Mutating a nanobody against a tetracyclin repressor-like domain

The surface covered here is a patch of helices and loops, mixing hydrophobic and charged side chains, on a tetracyclin repressor-like C-terminal domain-containing protein from a Verrucomicrobiota bacterium. The binder is a 119-residue nanobody, numbered sequentially rather than by an antibody scheme. All structures and outcomes are computed predictions, not laboratory measurements.

Target: MDALFSPTIPPLERFDRYFDHVRDRLAELQRECGSILGCPLLSIGSEVSTQDKVVRDTVDRIFDRKIKYFESAIQDAHAQGLIEAPDPQAKAKTLFACYHGTLAQARIQNDLELLRNFKEIAMDVLGAKPAVTALS

Starting nanobody: QVKLQESGGGLVQPGGSLRLSCASSVPIDSLYFIGWYRQAPGKQRELVAGIFLRTYKYYADSVKGRFTISRDDAKNTVFLQMNSLTTEDTAVYYCNAVLSTPYRAYQYWGQGTQVTVSS

The predicted pose of the binder on its target:
């Protein structure tokens, strides 16, 4: 995540690169293994976290770190006037939930096309807009 | 600096077609957004069509199914194919680009090209 979400990359391009990277990795695994390997952390986390505090705390820390990467990029994109996100943390949590739900569905259906459309969903969730006027 | 040069405007009868071109001084993939706005007399400038983040194409509801945006990366050029034109499409069409850097966004405009749909 550090290389894909570097602050030296334009903020919305960070998401574009990240979604492409994850999709490409899953496509490679699908070719090698015959199925989309979903997020093991999400699958194991949802099943085991209710029963094991150590697993719950570990999954929570990993998710919180990913959400902070999303939040940082959203804050920067909002500051540039490219999206409507006056609460970047709330927007990051929403986008994270939508993304991981899409990953779970793609795994269940063994269908990578569900990930191809996620950039459009992400742009809508973020409130992306084309024009930048009068930034101060 | 991003420089944009439009061409392809003109006079056409209703039902006709035109193809607008916008040549960019930078690669299209380096831009967060590149697309077309139009402004009819007495109206505000409105977004018509564009490309976000290299791949996501947007169309205004009034032009969906009639207008198609495309690109030629070898020429750093974006095209707007306009079919089934009506008098309501009469406007000055402007190419617009947004460059997003790590620190801020910049907006650039072409000079505009006139499209007139008239009997």
């Amino acid at each position: 995540m550090d290389a894909l979400f570097s602050p030296t990359i334009p903020p919305l391009e960070r998401f574009d690169r990240y979604f492409d990277h994850v999709r490409d990795r899953l496509a490679e695994l699908q070719r090698e293994c015959g199925s989309i390997l979903g997020c093991p952390l999400l699958s194991i986390g949802s099943e085991v976290s209710t029963q094991d505090k150590v697993v719950r705390d570990t999954v929570d820390r990993i998710f919180d770190r990913k959400i902070k990467y999303f939040e940082s990029a959203i804050q920067d994109a909002h500051a540039q006037g490219l999206i409507e996100a006056p609460d970047p943390q709330a927007k990051a949590k929403t986008l994270f939930a939508c993304y991981h739900g899409t990953l779970a569905q793609a795994r269940i259906q063994n269908d990578l096309e569900l990930l191809r459309n996620f950039k459009e969903i992400a742009m809508d969730v973020l409130g992306a807009k084309p024009a930048v006027t009068a930034l101060s | 600096q991003v420089k944009l040069q439009e061409s392809g405007g003109g006079l056409v009868q209703p039902g006709g077609s035109l193809r607008l071109s916008c040549a960019s001084s930078v690669p299209i993939d380096s831009l967060y957004f590149i697309g077309w706005y139009r402004q009819a007399p007495g109206k505000q400038r409105e977004l018509v069509a564009g490309i976000f983040l290299r791949t996501y194409k947007y169309y205004a509801d009034s032009v969906k199914g009639r207008f198609t945006i495309s690109r030629d990366d070898a020429k750093n050029t974006v095209f707007l194919q306009m079919n089934s034109l009506t008098t309501e499409d009469t406007a000055v069409y402007y190419c617009n680009a947004v460059l997003s850097t790590p620190y801020r966004a910049y907006q650039y405009w072409g000079q505009g090209t006139q499209v007139t749909v008239s009997s």

Each variant is built on and compared with the working design, the best one so far. Mutations are always in the binder.

How does L53G+R104G fare? It ranks far worse, and the model cannot place it reliably. In the starting design, binder L53 in CDR2 lies against target L12 and M123, while R104 in CDR3 only grazes target Q80. Losing the leucine's hydrophobic contact is the likelier cause, though the mutations are not tested separately.

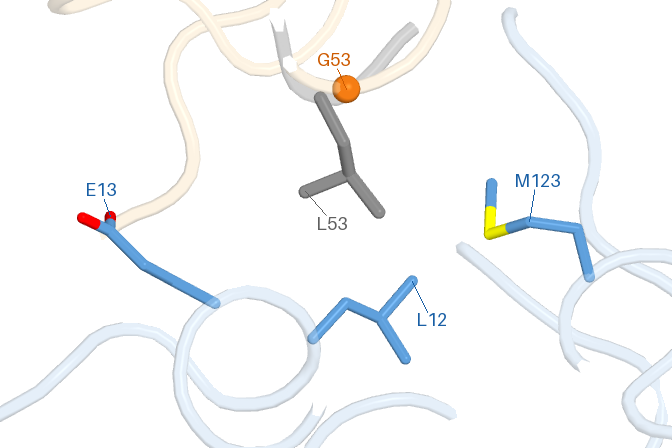
L53G laid onto the earlier pose near target L12, E13 and M123, with the old side chain gray, the new one orange and target residues blue, as in all close-ups. Dashes in these pictures mark polar contacts in a single prediction; the text follows the consensus of the predictions, so the two can differ.

What does Y32T+L53N do? The predicted effect is strongly negative, with no dependable pose. Binder Y32 in CDR1 rests on target L12, L82 and M123 and hydrogen-bonds to the backbone of target K129. Threonine is probably too short to do the same, and asparagine brings a polar group to the leucine's hydrophobic site.

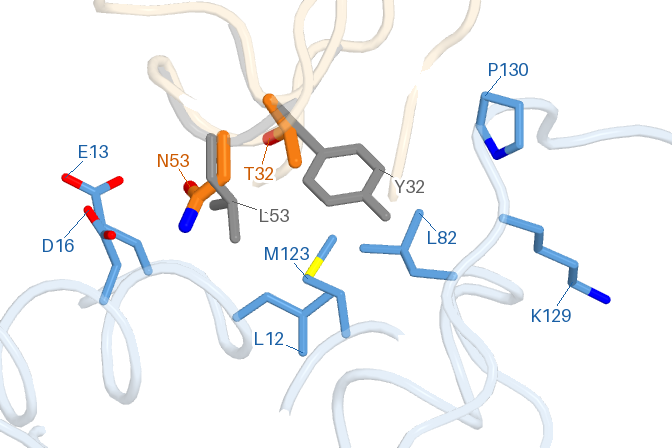
Y32T+L53N laid onto the earlier pose near target L12, L82, M123 and K129.

What about P102G+Y103S, in CDR3? It ranks better and becomes the working design. Binder P102 sits against target T8, I9 and P10, whereas G102 makes a backbone hydrogen bond to target R14, perhaps because glycine lets the loop bend differently. Position 103 stays marginal, with serine brushing target P7 and Q80. Elsewhere, binder Y32 gains packing on target K129, and binder A105 on target Q80.

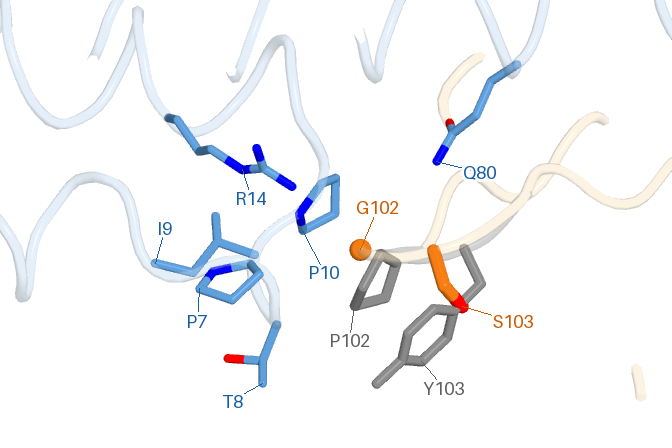
P102G+Y103S with target P7, T8, I9, P10, R14 and Q80.

Where does F52Y+Y56R, in CDR2, rank? It ranks far better and is carried forward as the working design. Binder Y56 simply leans on target E120, but R56 hydrogen-bonds to its backbone and forms salt bridges with target E120 and D124. A long, positive side chain suits this acidic stretch of helix, which plausibly explains the gain, although F52Y may contribute. Binder Y52 keeps the phenylalanine's contacts with target K129 and P130 but leaves A128.

Nearby, binder Y32 gains a hydrogen bond to the backbone of target L82. Binder L53 loses target L12, and binder R54 gives up salt bridges to target E13 and D16, so these contacts appear dispensable.

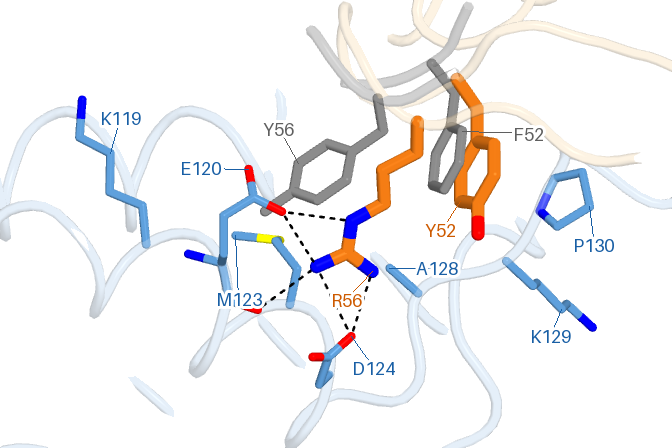
F52Y+Y56R with target E120, D124, A128, K129 and P130.

What happens with Y52G+G102M? The pair is predicted to be very harmful, and its placement is uncertain. It removes the ring covering target K129 and P130, and adds bulk where the binder's backbone meets target R14. Either could be responsible.

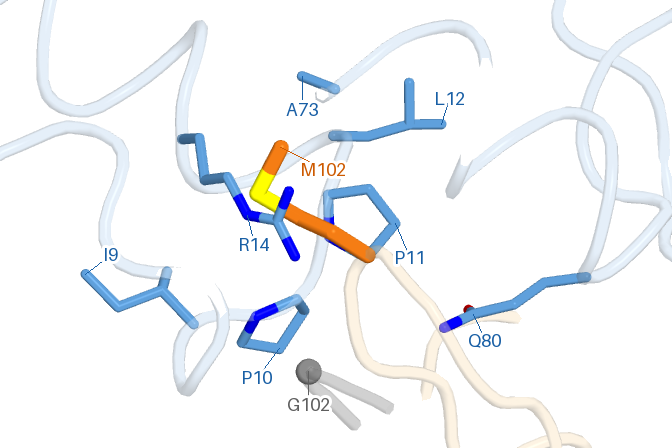
G102M laid onto the earlier pose near target I9, P10, P11 and R14.

And Y32R+L53Y? This variant ranks far worse and yields no trustworthy pose. Arginine replaces the ring lying on target L82 with a flexible, charged chain. Tyrosine at binder position 53 is still largely hydrophobic, but may be the wrong shape for the leucine's place against target M123.

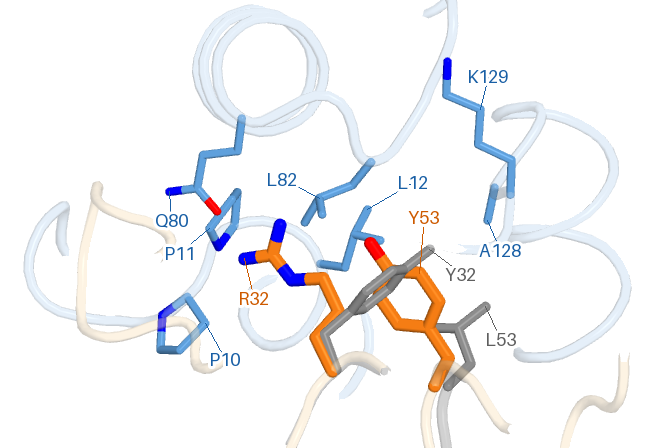
Y32R+L53Y laid onto the earlier pose near target L12, L82 and K129.

How does L53E+Y58W compare? Its predicted effect is strongly negative, and the model finds no convincing arrangement. Glutamate would put a charge against hydrophobic target M123, near acidic E120. Tryptophan enlarges the binder ring that rests on target P130, but its share of the loss is unknown.

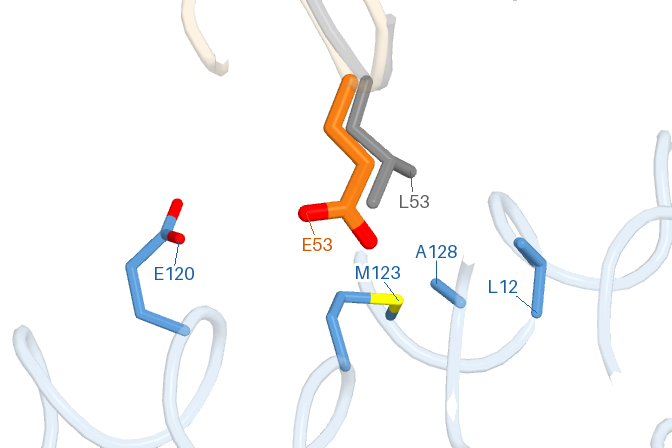
L53E laid onto the earlier pose near target L12, E120, M123 and A128.

What comes of Y32F+G102P? It ranks far worse. Binder F32 packs against target L12, L82 and K129, but the hydrogen bonding to the backbones of L82 and K129 is gone. Binder P102 returns to target T8, I9 and P10 and loses the bond to R14. Both positions trade hydrogen bonding for packing, apparently a poor exchange here.

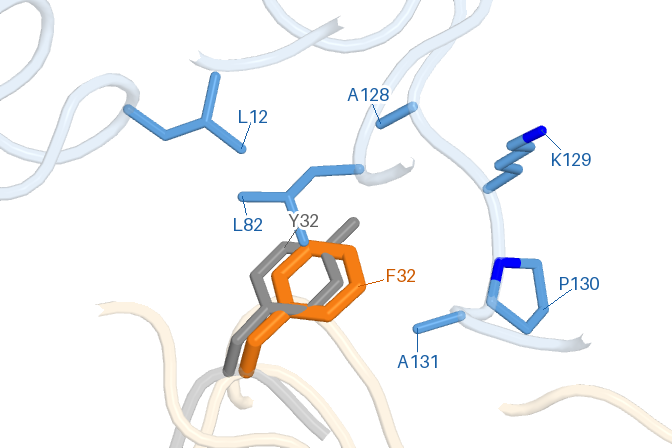
Y32F with target L12, L82, K129 and P130.

What is the effect of R56Y+Y58L? It is predicted to be very harmful. Binder Y56 touches target E120 without the arginine's salt bridges or hydrogen bond, while L58 still reaches target P130. Binder Y32 loses its bond to target L82, and binder Y52 its contact with target K129. Binder L53 and R54 regain target L12 and D16, respectively, which evidently does not compensate.

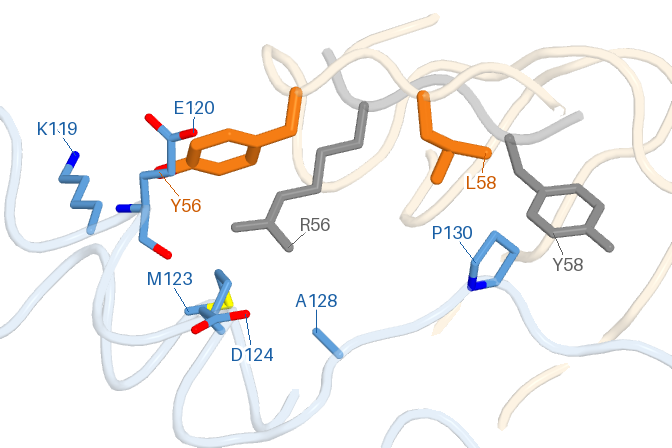
R56Y+Y58L with target E120, D124 and P130.

How does the model judge R56L+G102D? It ranks far worse. Binder L56 spreads over target K119, E120 and M123 but cannot pair with a charge. Binder D102 touches target T8 instead of bonding to R14. Binder L53 picks up target L12, D16 and K119, while binder Y32 loses its bond to target L82 and binder Y52 leaves target K129. Again, added packing seems not to replace polar contacts.

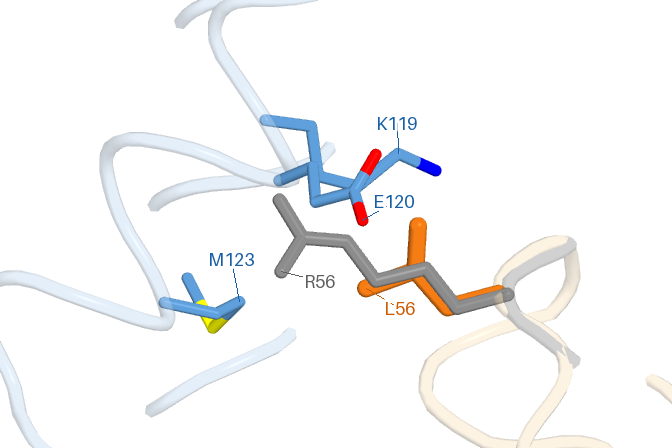
R56L with target K119, E120 and M123, the old binder laid onto the new pose.

What does L53P+S103F bring? The predicted effect is strongly negative, with no reliable pose. Proline constrains the CDR2 backbone and probably cannot reach target M123 as leucine does. Phenylalanine adds bulk where serine only skims target P7 and Q80. Suspicion leans toward position 53, since every variant replacing that leucine loses its pose.

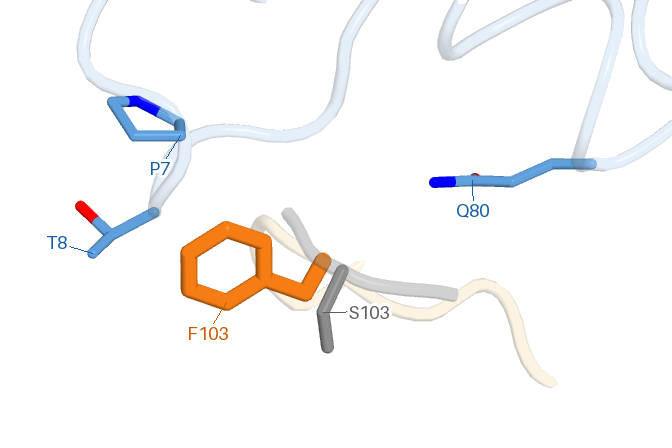
S103F with target P7, T8 and Q80.

Where does Y58L+A105I land? It ranks worse. Binder L58 keeps contact with target P130, but I105 only brushes target Q80 and L82, whereas alanine sits against Q80. Binder Y32 loses its bond to target L82, and framework residue L47 loses target P130. The branched isoleucine may fit less closely, or the smaller residue at 58 may loosen the fit around the proline.

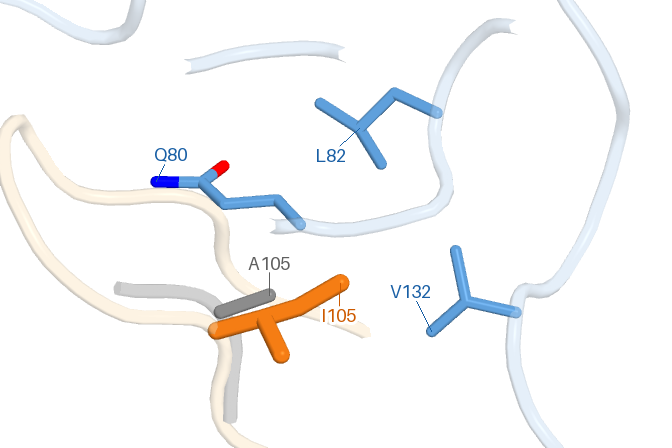
A105I with target Q80, L82 and V132.

How about Y32R+R56S? This pair is predicted to be very harmful, and the model cannot settle on a pose. It removes the tyrosine that bonds to the backbones of target L82 and K129, along with the arginine that pairs with target E120 and D124. The binder's net charge is unchanged, which suggests that the location of a charge matters.

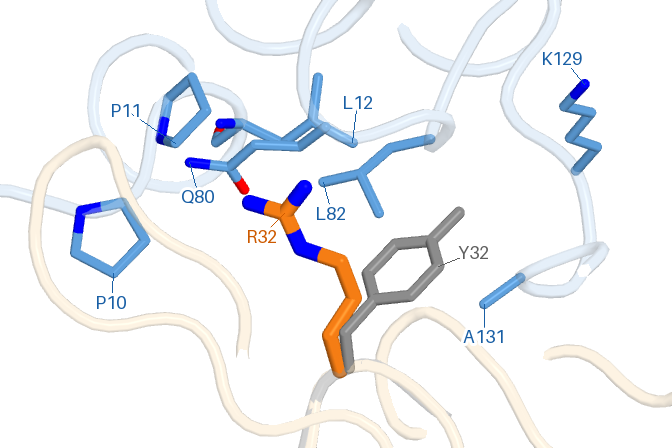
Y32R laid onto the earlier pose near target L12, L82 and K129.

What follows from R56Y+R104T? The variant ranks far worse. Binder Y56 hydrogen-bonds to the backbones of target K119 and E120 and lies against E120 and M123, and binder T104 adds a backbone hydrogen bond to target Q80. However, the salt bridges at 56 vanish, as does the bond from binder Y32 to target L82. Neutral hydrogen bonds appear to be no substitute for the charge pairing.

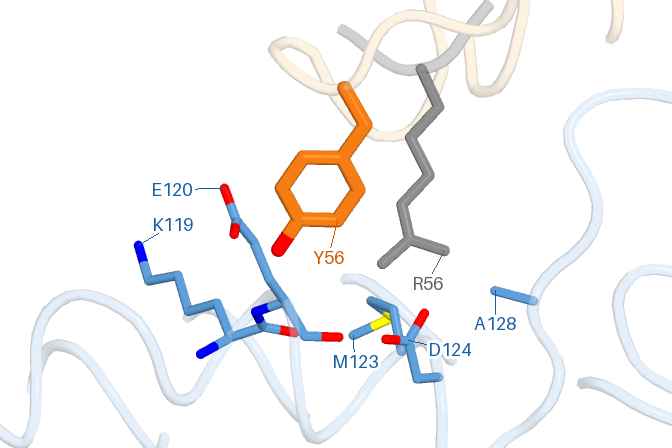
R56Y with target K119, E120, M123 and D124.

How does Y58F+A105Y turn out? Its predicted effect is strongly negative. Binder F58 still rests on target P130, and Y105 reaches both target Q80 and V132. Binder L53 regains target L12, and binder R104 gains a backbone bond to target Q80. The bond from binder Y32 to target L82 is lost, but the contacts do not readily explain so large a drop.

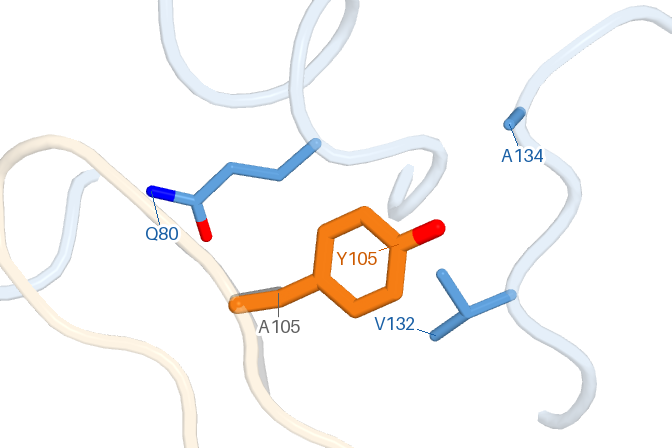
A105Y with target Q80, V132 and A134.

The best design overall carries F52Y+Y56R+P102G+Y103S. It ranks far better than the start, and its interface is predicted with confidence.

Final nanobody: QVKLQESGGGLVQPGGSLRLSCASSVPIDSLYFIGWYRQAPGKQRELVAGIYLRTRKYYADSVKGRFTISRDDAKNTVFLQMNSLTTEDTAVYYCNAVLSTGSRAYQYWGQGTQVTVSS

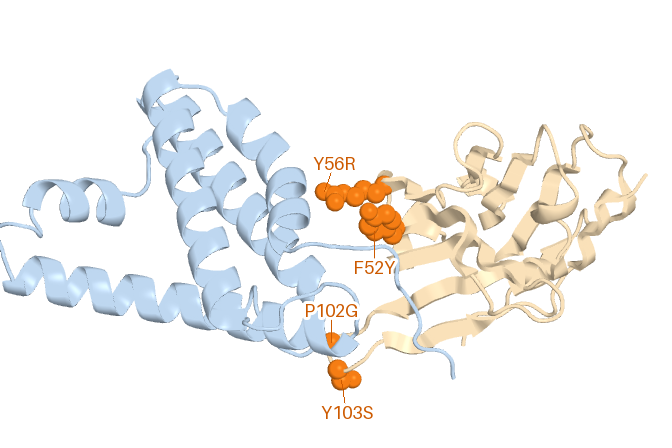
The whole final complex, with the target pale blue, the binder pale orange and side chains that differ from the start as orange spheres.

So what does this target want from a binder? Because the mutations come in pairs, the preferences at single positions are inferences. The predictions favor arginine at binder position 56, facing target E120 and D124, and tyrosine at 32, packing on target L82 and bonding to the backbones of L82 and K129. They favor leucine at 53 against target M123, and a hydrophobic cluster of binder F33, L47, Y52 and Y58 around target P130.

In CDR3, they favor glycine at 102, whose backbone bonds to target R14, and small residues at 103 and 105. Binder S100 and T101 hydrogen-bond to target Q80 but are never varied.

The predictions argue against a neutral residue at 56, against replacing binder Y32, L53 or Y58, against removing the ring at 52, and against bulk at 102 or 105. Above all, they disfavor extra packing that comes at the cost of the salt bridges and backbone hydrogen bonds.